# Designing a minibinder for a bacterial nucleotidyltransferase domain-containing protein

Target sequence: MTFQEIKELSVKIIHEEFAAAGISIKQIILFGSQSRGDAGPDSDWDFLVCVKDELSFPDKAIISAKIQTLLAEKLISADVIIKSEAKLNEERDNVGFITYYALKDGIAV

Starting binder: KKSKAEVYKEAREALMKELESGKITEEEMLKFLKAQVKELREYLKSVPDDDESGLEEFLFERFLRAVIKNIVSDGINADEIFDEIINQ

Predicted structure:
């Protein structure tokens, strides 16, 4: 599969699973090596999914695990990390958190 | 006798049920993962690979990563925790 095909499939699956869970997506950000263009053949895909309201830990883990295993069945190594708008705003200026890099180098998909 | 692939799949399904209960905290889940992975790896030492075991191992590891990365915000720390759990 091409870069564009993997990106489009991943975004489609993310939207489908969030819709099935009844959770609205505010934005999806592709970040990491795939967004910077320096990915190797075994590089992971990194997606940050912004939601309006904070989800409980089990709810985040369930939906992230479902999406990541669906993608893994297609041999796509992806991490799907879920953050509320409040968490993004809280973390955005802190270089110790993934949010900083996602907002710095990521692209909206 | 269950294949290695079946054991991995059942382990993933059991972890999903634990999450679906809605009662487990982040700390409790990390302890649960550590214990479950340790027991799983000990059991599987005596079970031979099969045609599907590579895929099911990959799915199980992606499941673990999803859970850990939604507990730990620091990407470097999350990778270290994953490695510690896997390499016990």
């Amino acid at each position: 599969m091409t870069f564009q095909e993997i990106k489009e499939l991943s975004v489609k699956i993310i939207h489908e699973e969030f819709a099935a869970a009844g959770i609205s997506i505010k934005q999806i950000i592709l970040f990491g090596s795939q967004s910077r263009g320096d990915a190797g053949p075994d590089s992971d895909w990194d997606f940050l999914v912004c939601v309006k309201d904070e989800l409980s830990f089990p709810d985040k883990a369930i939906i992230s695990a479902k999406i990541q295993t669906l993608l893994a069945e297609k041999l796509i190594s992806a991490d799907v990390i879920i953050k509320s708008e409040a968490k993004l705003n809280e973390e955005r200026d802190n270089v110790g958190f993934i949010t900083y890099y996602a907002l710095k180098d990521g692209i909206a998909v | 006798k269950k294949s290695k692939a079946e054991v991995y799949k059942e382990a993933r399904e059991a972890l999903m049920k634990e999450l679906e209960s809605g009662k487990i905290t982040e700390e409790e889940m990390l302890k649960f993962l550590k214990a479950q992975v340790k027991e799983l790896r000990e059991y599987l030492k005596s079970v031979p690979d099969d045609d599907e075991s590579g895929l099911e191992e990959f799915l199980f590891e992606r499941f673990l990563r999803a859970v850990i990365k939604n507990i730990v915000s620091d990407g470097i720390n999350a990778d270290e925790i994953f490695d510690e759990i896997i390499n016990q």

All structures and binding effects described here are computed, not measured.

## The binder's third helix

Q: Binder N70 touches target K60 and hydrogen-bonds to S64 and the backbone of V80 and I82. What does N to M at position 70 do?

A: The design ranks about the same, and the mutation is dropped. Methionine lies against target F57, K60, A61, S64 and I81, so added packing may offset the lost hydrogen bonds.

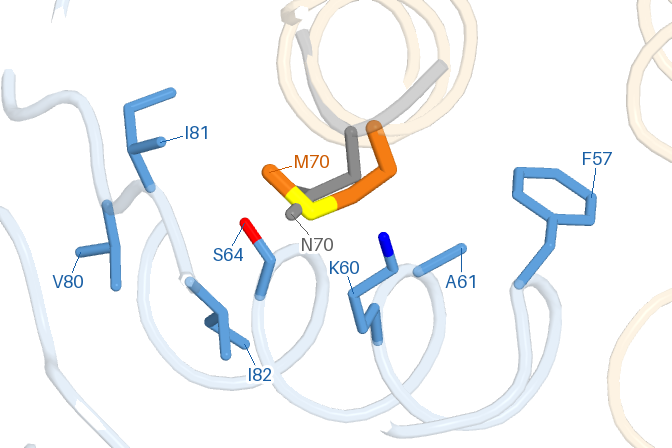
N to M at position 70 (old side chain gray, new orange), with target F57, K60, A61, S64 and I81 in blue. Throughout, dashed lines are the polar contacts of just the one model drawn; only those that persist from model to model count as bonds in the text.

Q: Binder V67 rests against target F57. How does V to I at position 67 fare?

A: It gives a better predicted binder and is carried forward. Isoleucine meets the same ring, and its extra carbon probably fills that hydrophobic space more snugly.

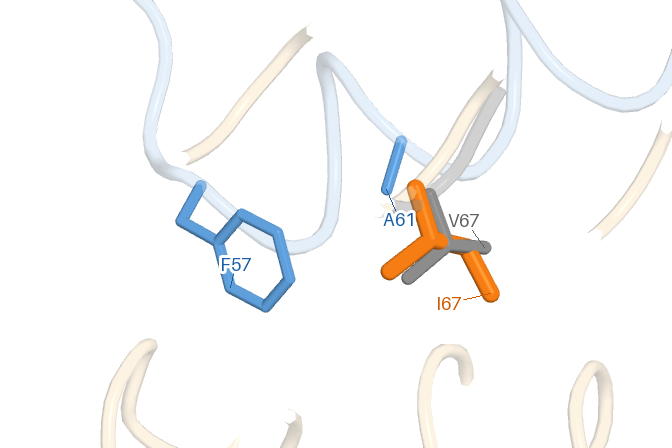
V to I at position 67, with target F57 and A61.

Q: Binder loop residue D49 has no lasting target contact, while L59 touches target A72 and E73. What about D to G at position 49 with L to K at position 59?

A: The pair is computed to be favorable, and both are kept. Glycine makes no steady contact either. Lysine still touches target A72 and forms a salt bridge with E73, a plausible gain, though this trial cannot separate the mutations.

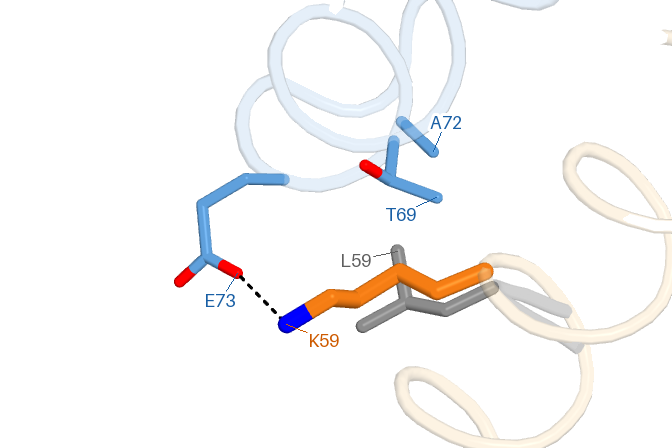
L to K at position 59, with target T69, A72 and E73.

## The rim and the charged contacts

Q: Binder S73, in a loop, hydrogen-bonds to target K83, E91 and the I98 backbone, and touches F97. What follows from S to E at position 73?

A: The ranking hardly moves, so serine stays. Glutamate trades those contacts for a salt bridge with target K60, apparently an even exchange.

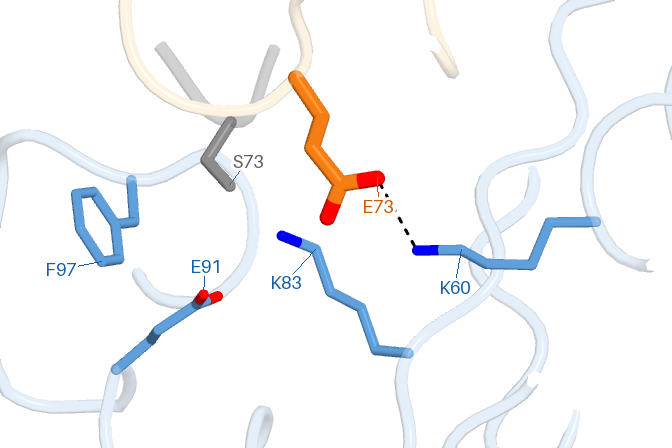
S to E at position 73, with target K60, K83, E91 and F97.

Q: Binder E26, in the second helix, leans on target F57. Does E to P at position 26 matter?

A: Predicted binding is essentially unchanged, and the mutation is set aside. Proline touches the same ring, suggesting that this contact needs no charge.

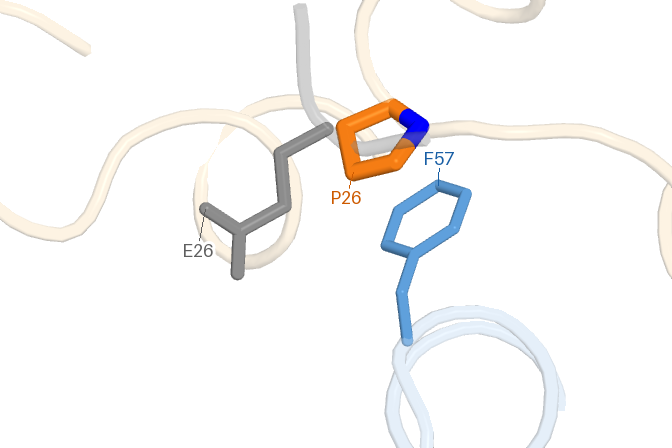
E to P at position 26, with target F57.

Q: Binder K59 touches target A72 and pairs with E73. What happens with K to L at position 59, leaving G49 in place?

A: The design is expected to be a much weaker binder, so lysine remains. Leucine contacts target T69, A72 and E73 but cannot form the salt bridge. This isolates position 59 and suggests that lysine drove the earlier gain.

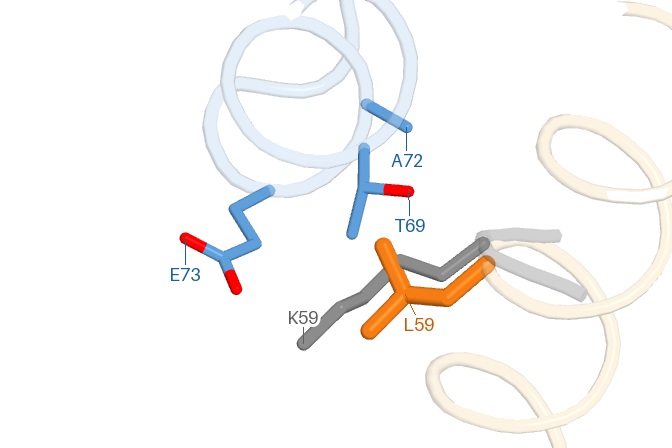
K to L at position 59, with target T69, A72 and E73.

Q: Binder E26 touches target F57, and S46 in the second helix has no steady partner. Binder R62 forms salt bridges with target D44 and D79 and contacts Q68, A72, S77 and A78. What comes of E to P at position 26, S to N at position 46 and R to Q at position 62?

A: The trial ranks level with the best design so far, and none is kept. Proline retains its contact and asparagine finds none. Glutamine loses both salt bridges but still meets target Q68, A72 and S77, so the charge may be dispensable, unless the other mutations compensate.

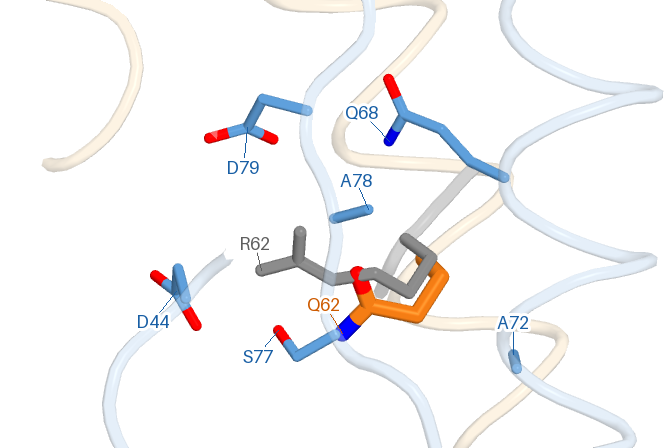
R to Q at position 62, with target D44, Q68, A72, S77 and D79.

Q: Binder M16, in the first helix, touches target I62 and K66. Binder K59 pairs with target E73, and binder S73 hydrogen-bonds to target K83, E91 and I98. How do M to N at position 16, K to R at position 59 and S to H at position 73 fare?

A: They make a far poorer predicted binder and are discarded. Asparagine only grazes target I62, arginine keeps the salt bridge but leaves A72, and histidine loses the bond to E91. Lost hydrophobic packing at position 16 is one possible cause.

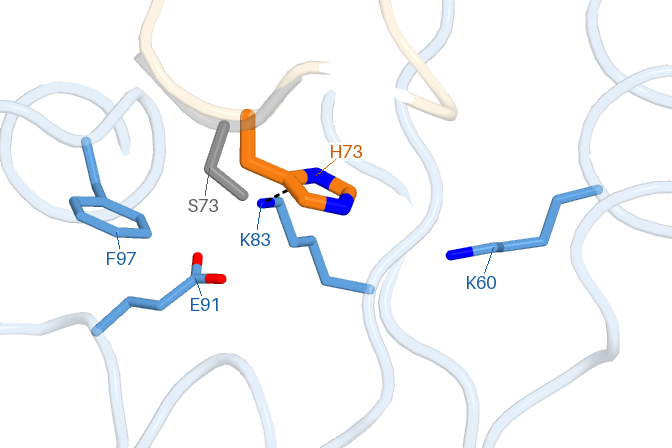
S to H at position 73, with target K60, K83, E91 and F97.

Q: Binder loop residue I24 brushes target F57 and P58, and K69 pairs with target D79 and touches I81. Binder S73 has its usual hydrogen bonds. What about I to Y at position 24, K to F at position 69 and S to E at position 73?

A: The set is computed to be roughly neutral and is not adopted. Tyrosine skims target F57, and glutamate pairs with target K87 but nears the like-charged E91. Phenylalanine meets target I81 and I98, perhaps making up for the lost salt bridge.

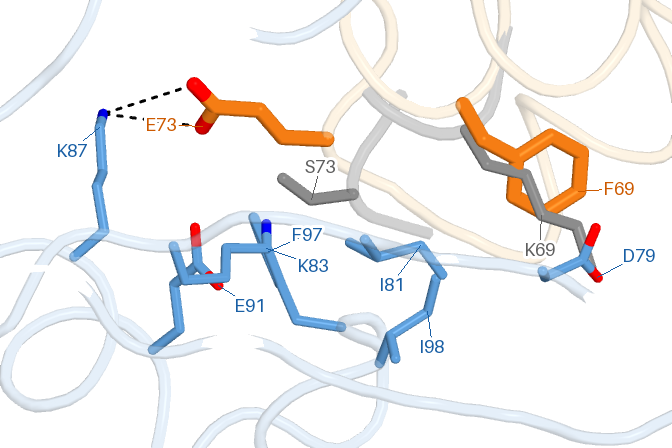
K to F at position 69 and S to E at position 73, with target D79, I81, K87, E91 and I98.

Q: Binder E26 touches target F57, loop residue V47 has no steady contact, and S73 bonds to target K83, E91 and I98. What do E to P at position 26, V to A at position 47 and S to E at position 73 do together?

A: The design ranks higher, and all three are carried forward. Proline stays on target F57, alanine finds no partner, and glutamate only brushes target K60. The contacts do not explain the gain. The proline and glutamate were each neutral alone, so it may come from the alanine or from the combination.

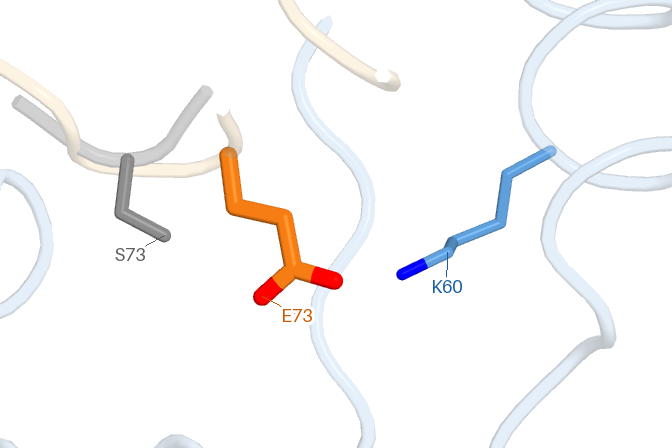
S to E at position 73, with target K60 and the old binder laid onto the new pose.

## The face against the target helix

Q: Binder E20, in the first helix, touches target I62, and A66 sits against target S64, A65 and Q68. What follows from E to H at position 20 with A to L at position 66?

A: The pair is expected to hurt binding greatly and is dropped. Both keep their partners, but binder M16 loses target K66 and binder K59 loses target T69. Leucine may be too bulky between the helices, although histidine could share the blame.

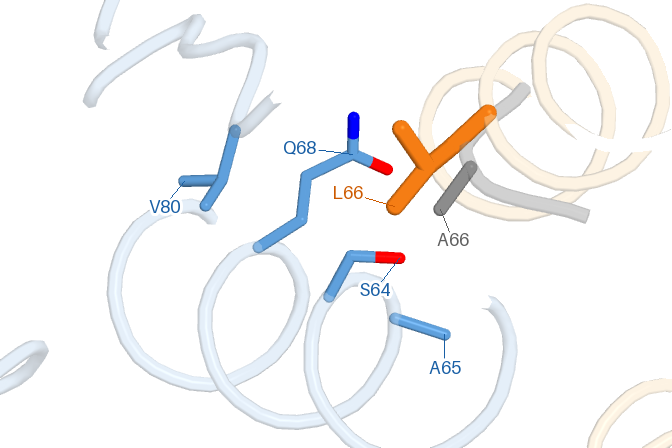
A to L at position 66, with target S64, A65, Q68 and V80.

Q: Binder F63 touches target A65, and binder I71 touches target F57. How do F to Y at position 63 and I to F at position 71 fare?

A: The design ranks far lower, and neither is kept. The partners are unchanged, so the contacts say little. A hydroxyl beside a nonpolar patch or a crowded ring could be responsible.

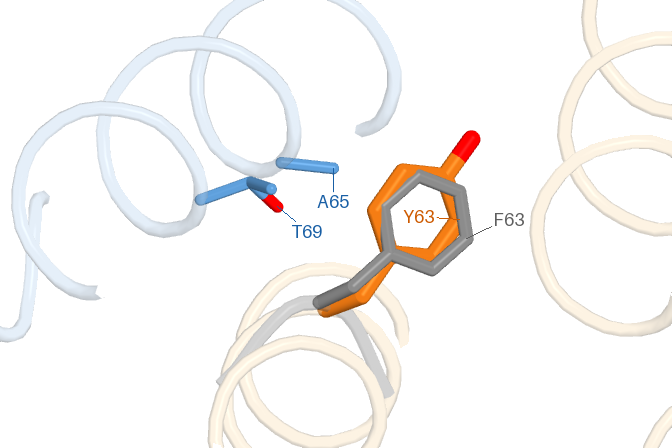
F to Y at position 63, with target A65 and T69.

Q: Binder P26 meets target F57, and binder F58 lies against target A72, L75 and S77. What about P to L at position 26 with F to W at position 58?

A: This is computed to be strongly unfavorable and is discarded. Tryptophan hydrogen-bonds to the target A72 backbone but leaves L75. Leucine scarcely reaches target F57, which also loses binder L19 and N70. Either larger side chain may disturb the fit.

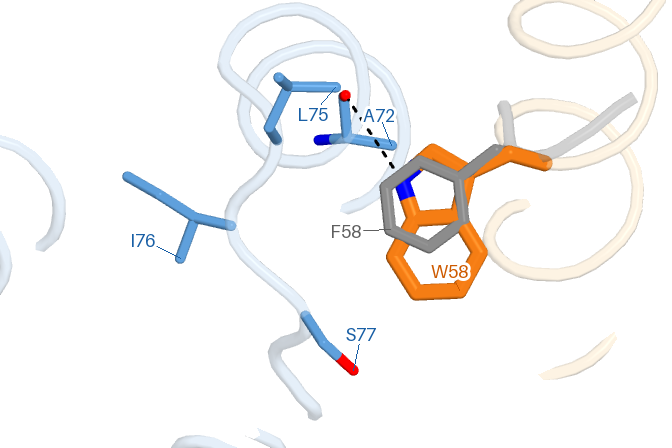
F to W at position 58, with target A72, L75, I76 and S77.

Q: With binder P26 on target F57 and binder F63 on target A65, what comes of P to A at position 26 and F to Y at position 63?

A: The result is a poorer predicted binder, so both are dropped. Each keeps its partner, while binder E20 loses target I62, as in the other trial with Y63. That casts suspicion on tyrosine without isolating it.

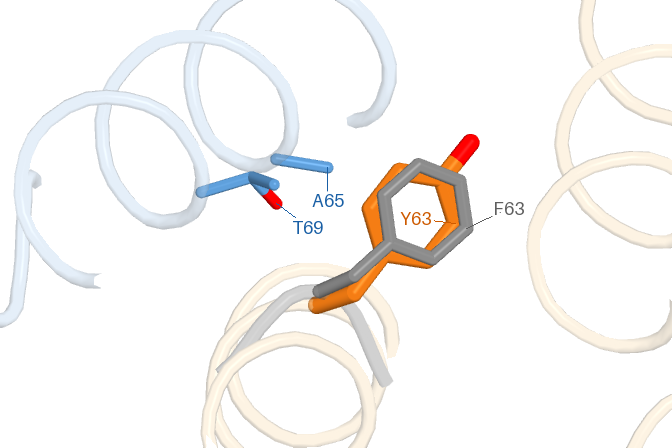
F to Y at position 63, with target A65 and T69.

Q: In the binder's first helix, R12 touches target T69, and L19 touches target F57, A61 and I62. Binder K69 pairs with target D79. What happens with R to L at position 12, L to Y at position 19 and K to R at position 69?

A: The design is expected to be a far weaker binder, and none is kept. Arginine preserves the salt bridge, but leucine loses target T69 and tyrosine retains only F57. Thinner hydrophobic packing may contribute.

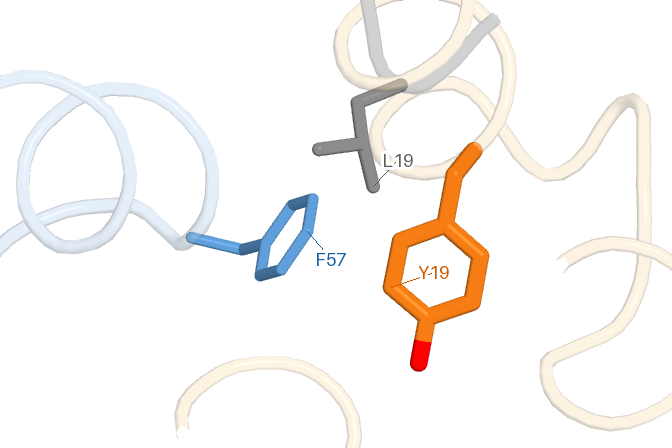
L to Y at position 19, with target F57 and the old binder laid onto the new pose.

Q: Binder R12 touches target T69, and binder A66 meets target S64, A65 and Q68. How do R to L at position 12 and A to G at position 66 fare?

A: They rank lower and are dropped. Both new residues only skim their partners. Glycine removes a packing methyl group and can loosen a helix, but the shorter reach at position 12 may matter too.

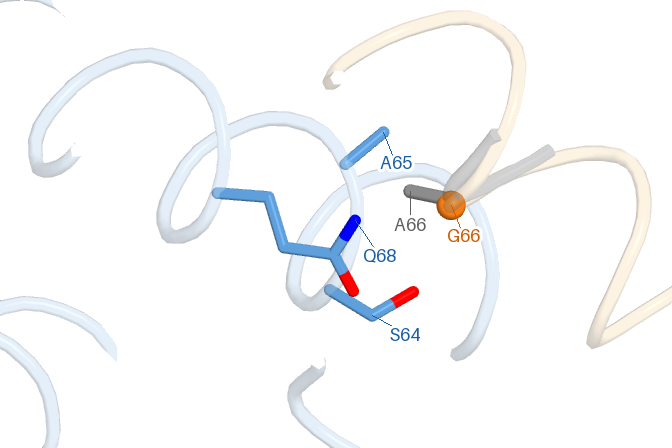
A to G at position 66, with target S64, A65 and Q68.

## What this target wants

The best design carries P26, A47, G49, K59, I67 and E73. It ranks far higher than the start, and its interface is predicted with confidence.

Final binder: KKSKAEVYKEAREALMKELESGKITPEEMLKFLKAQVKELREYLKSAPGDDESGLEEFKFERFLRAIIKNIVEDGINADEIFDEIINQ

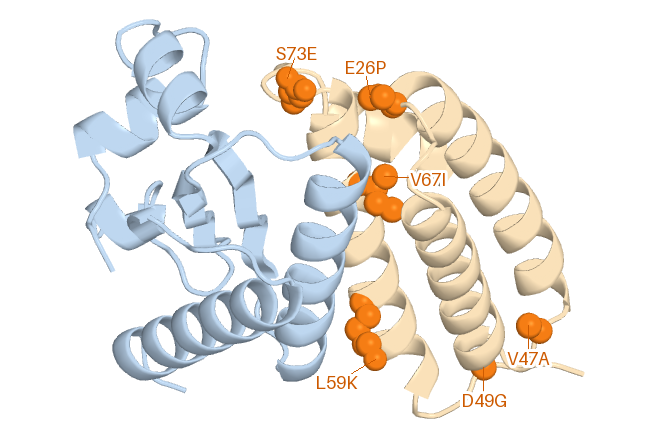
The final complex, with the target pale blue, the binder pale orange and side chains that differ from the start as orange spheres.

The predictions favor hydrophobic cover for target F57, A61 and I62, supplied by binder M16, L19, P26, M29 and I71. Isoleucine is preferred to valine at position 67, although its contact with target F57 is absent from the final model. Farther along, they favor keeping binder F63 against target A65, the small A66 against target S64, A65 and Q68, and binder F58 against target A72 and L75.

The clearest predicted preference is lysine over leucine at position 59, opposite target E73. Binder positions 62, 69, 70 and 73 appear more tolerant, despite their polar contacts.

The predictions argue against larger side chains at positions 19, 58, 63, 66 and 71, asparagine at 16, leucine at 12 and glycine at 66. Each was tested only alongside other mutations, so these cautions remain tentative.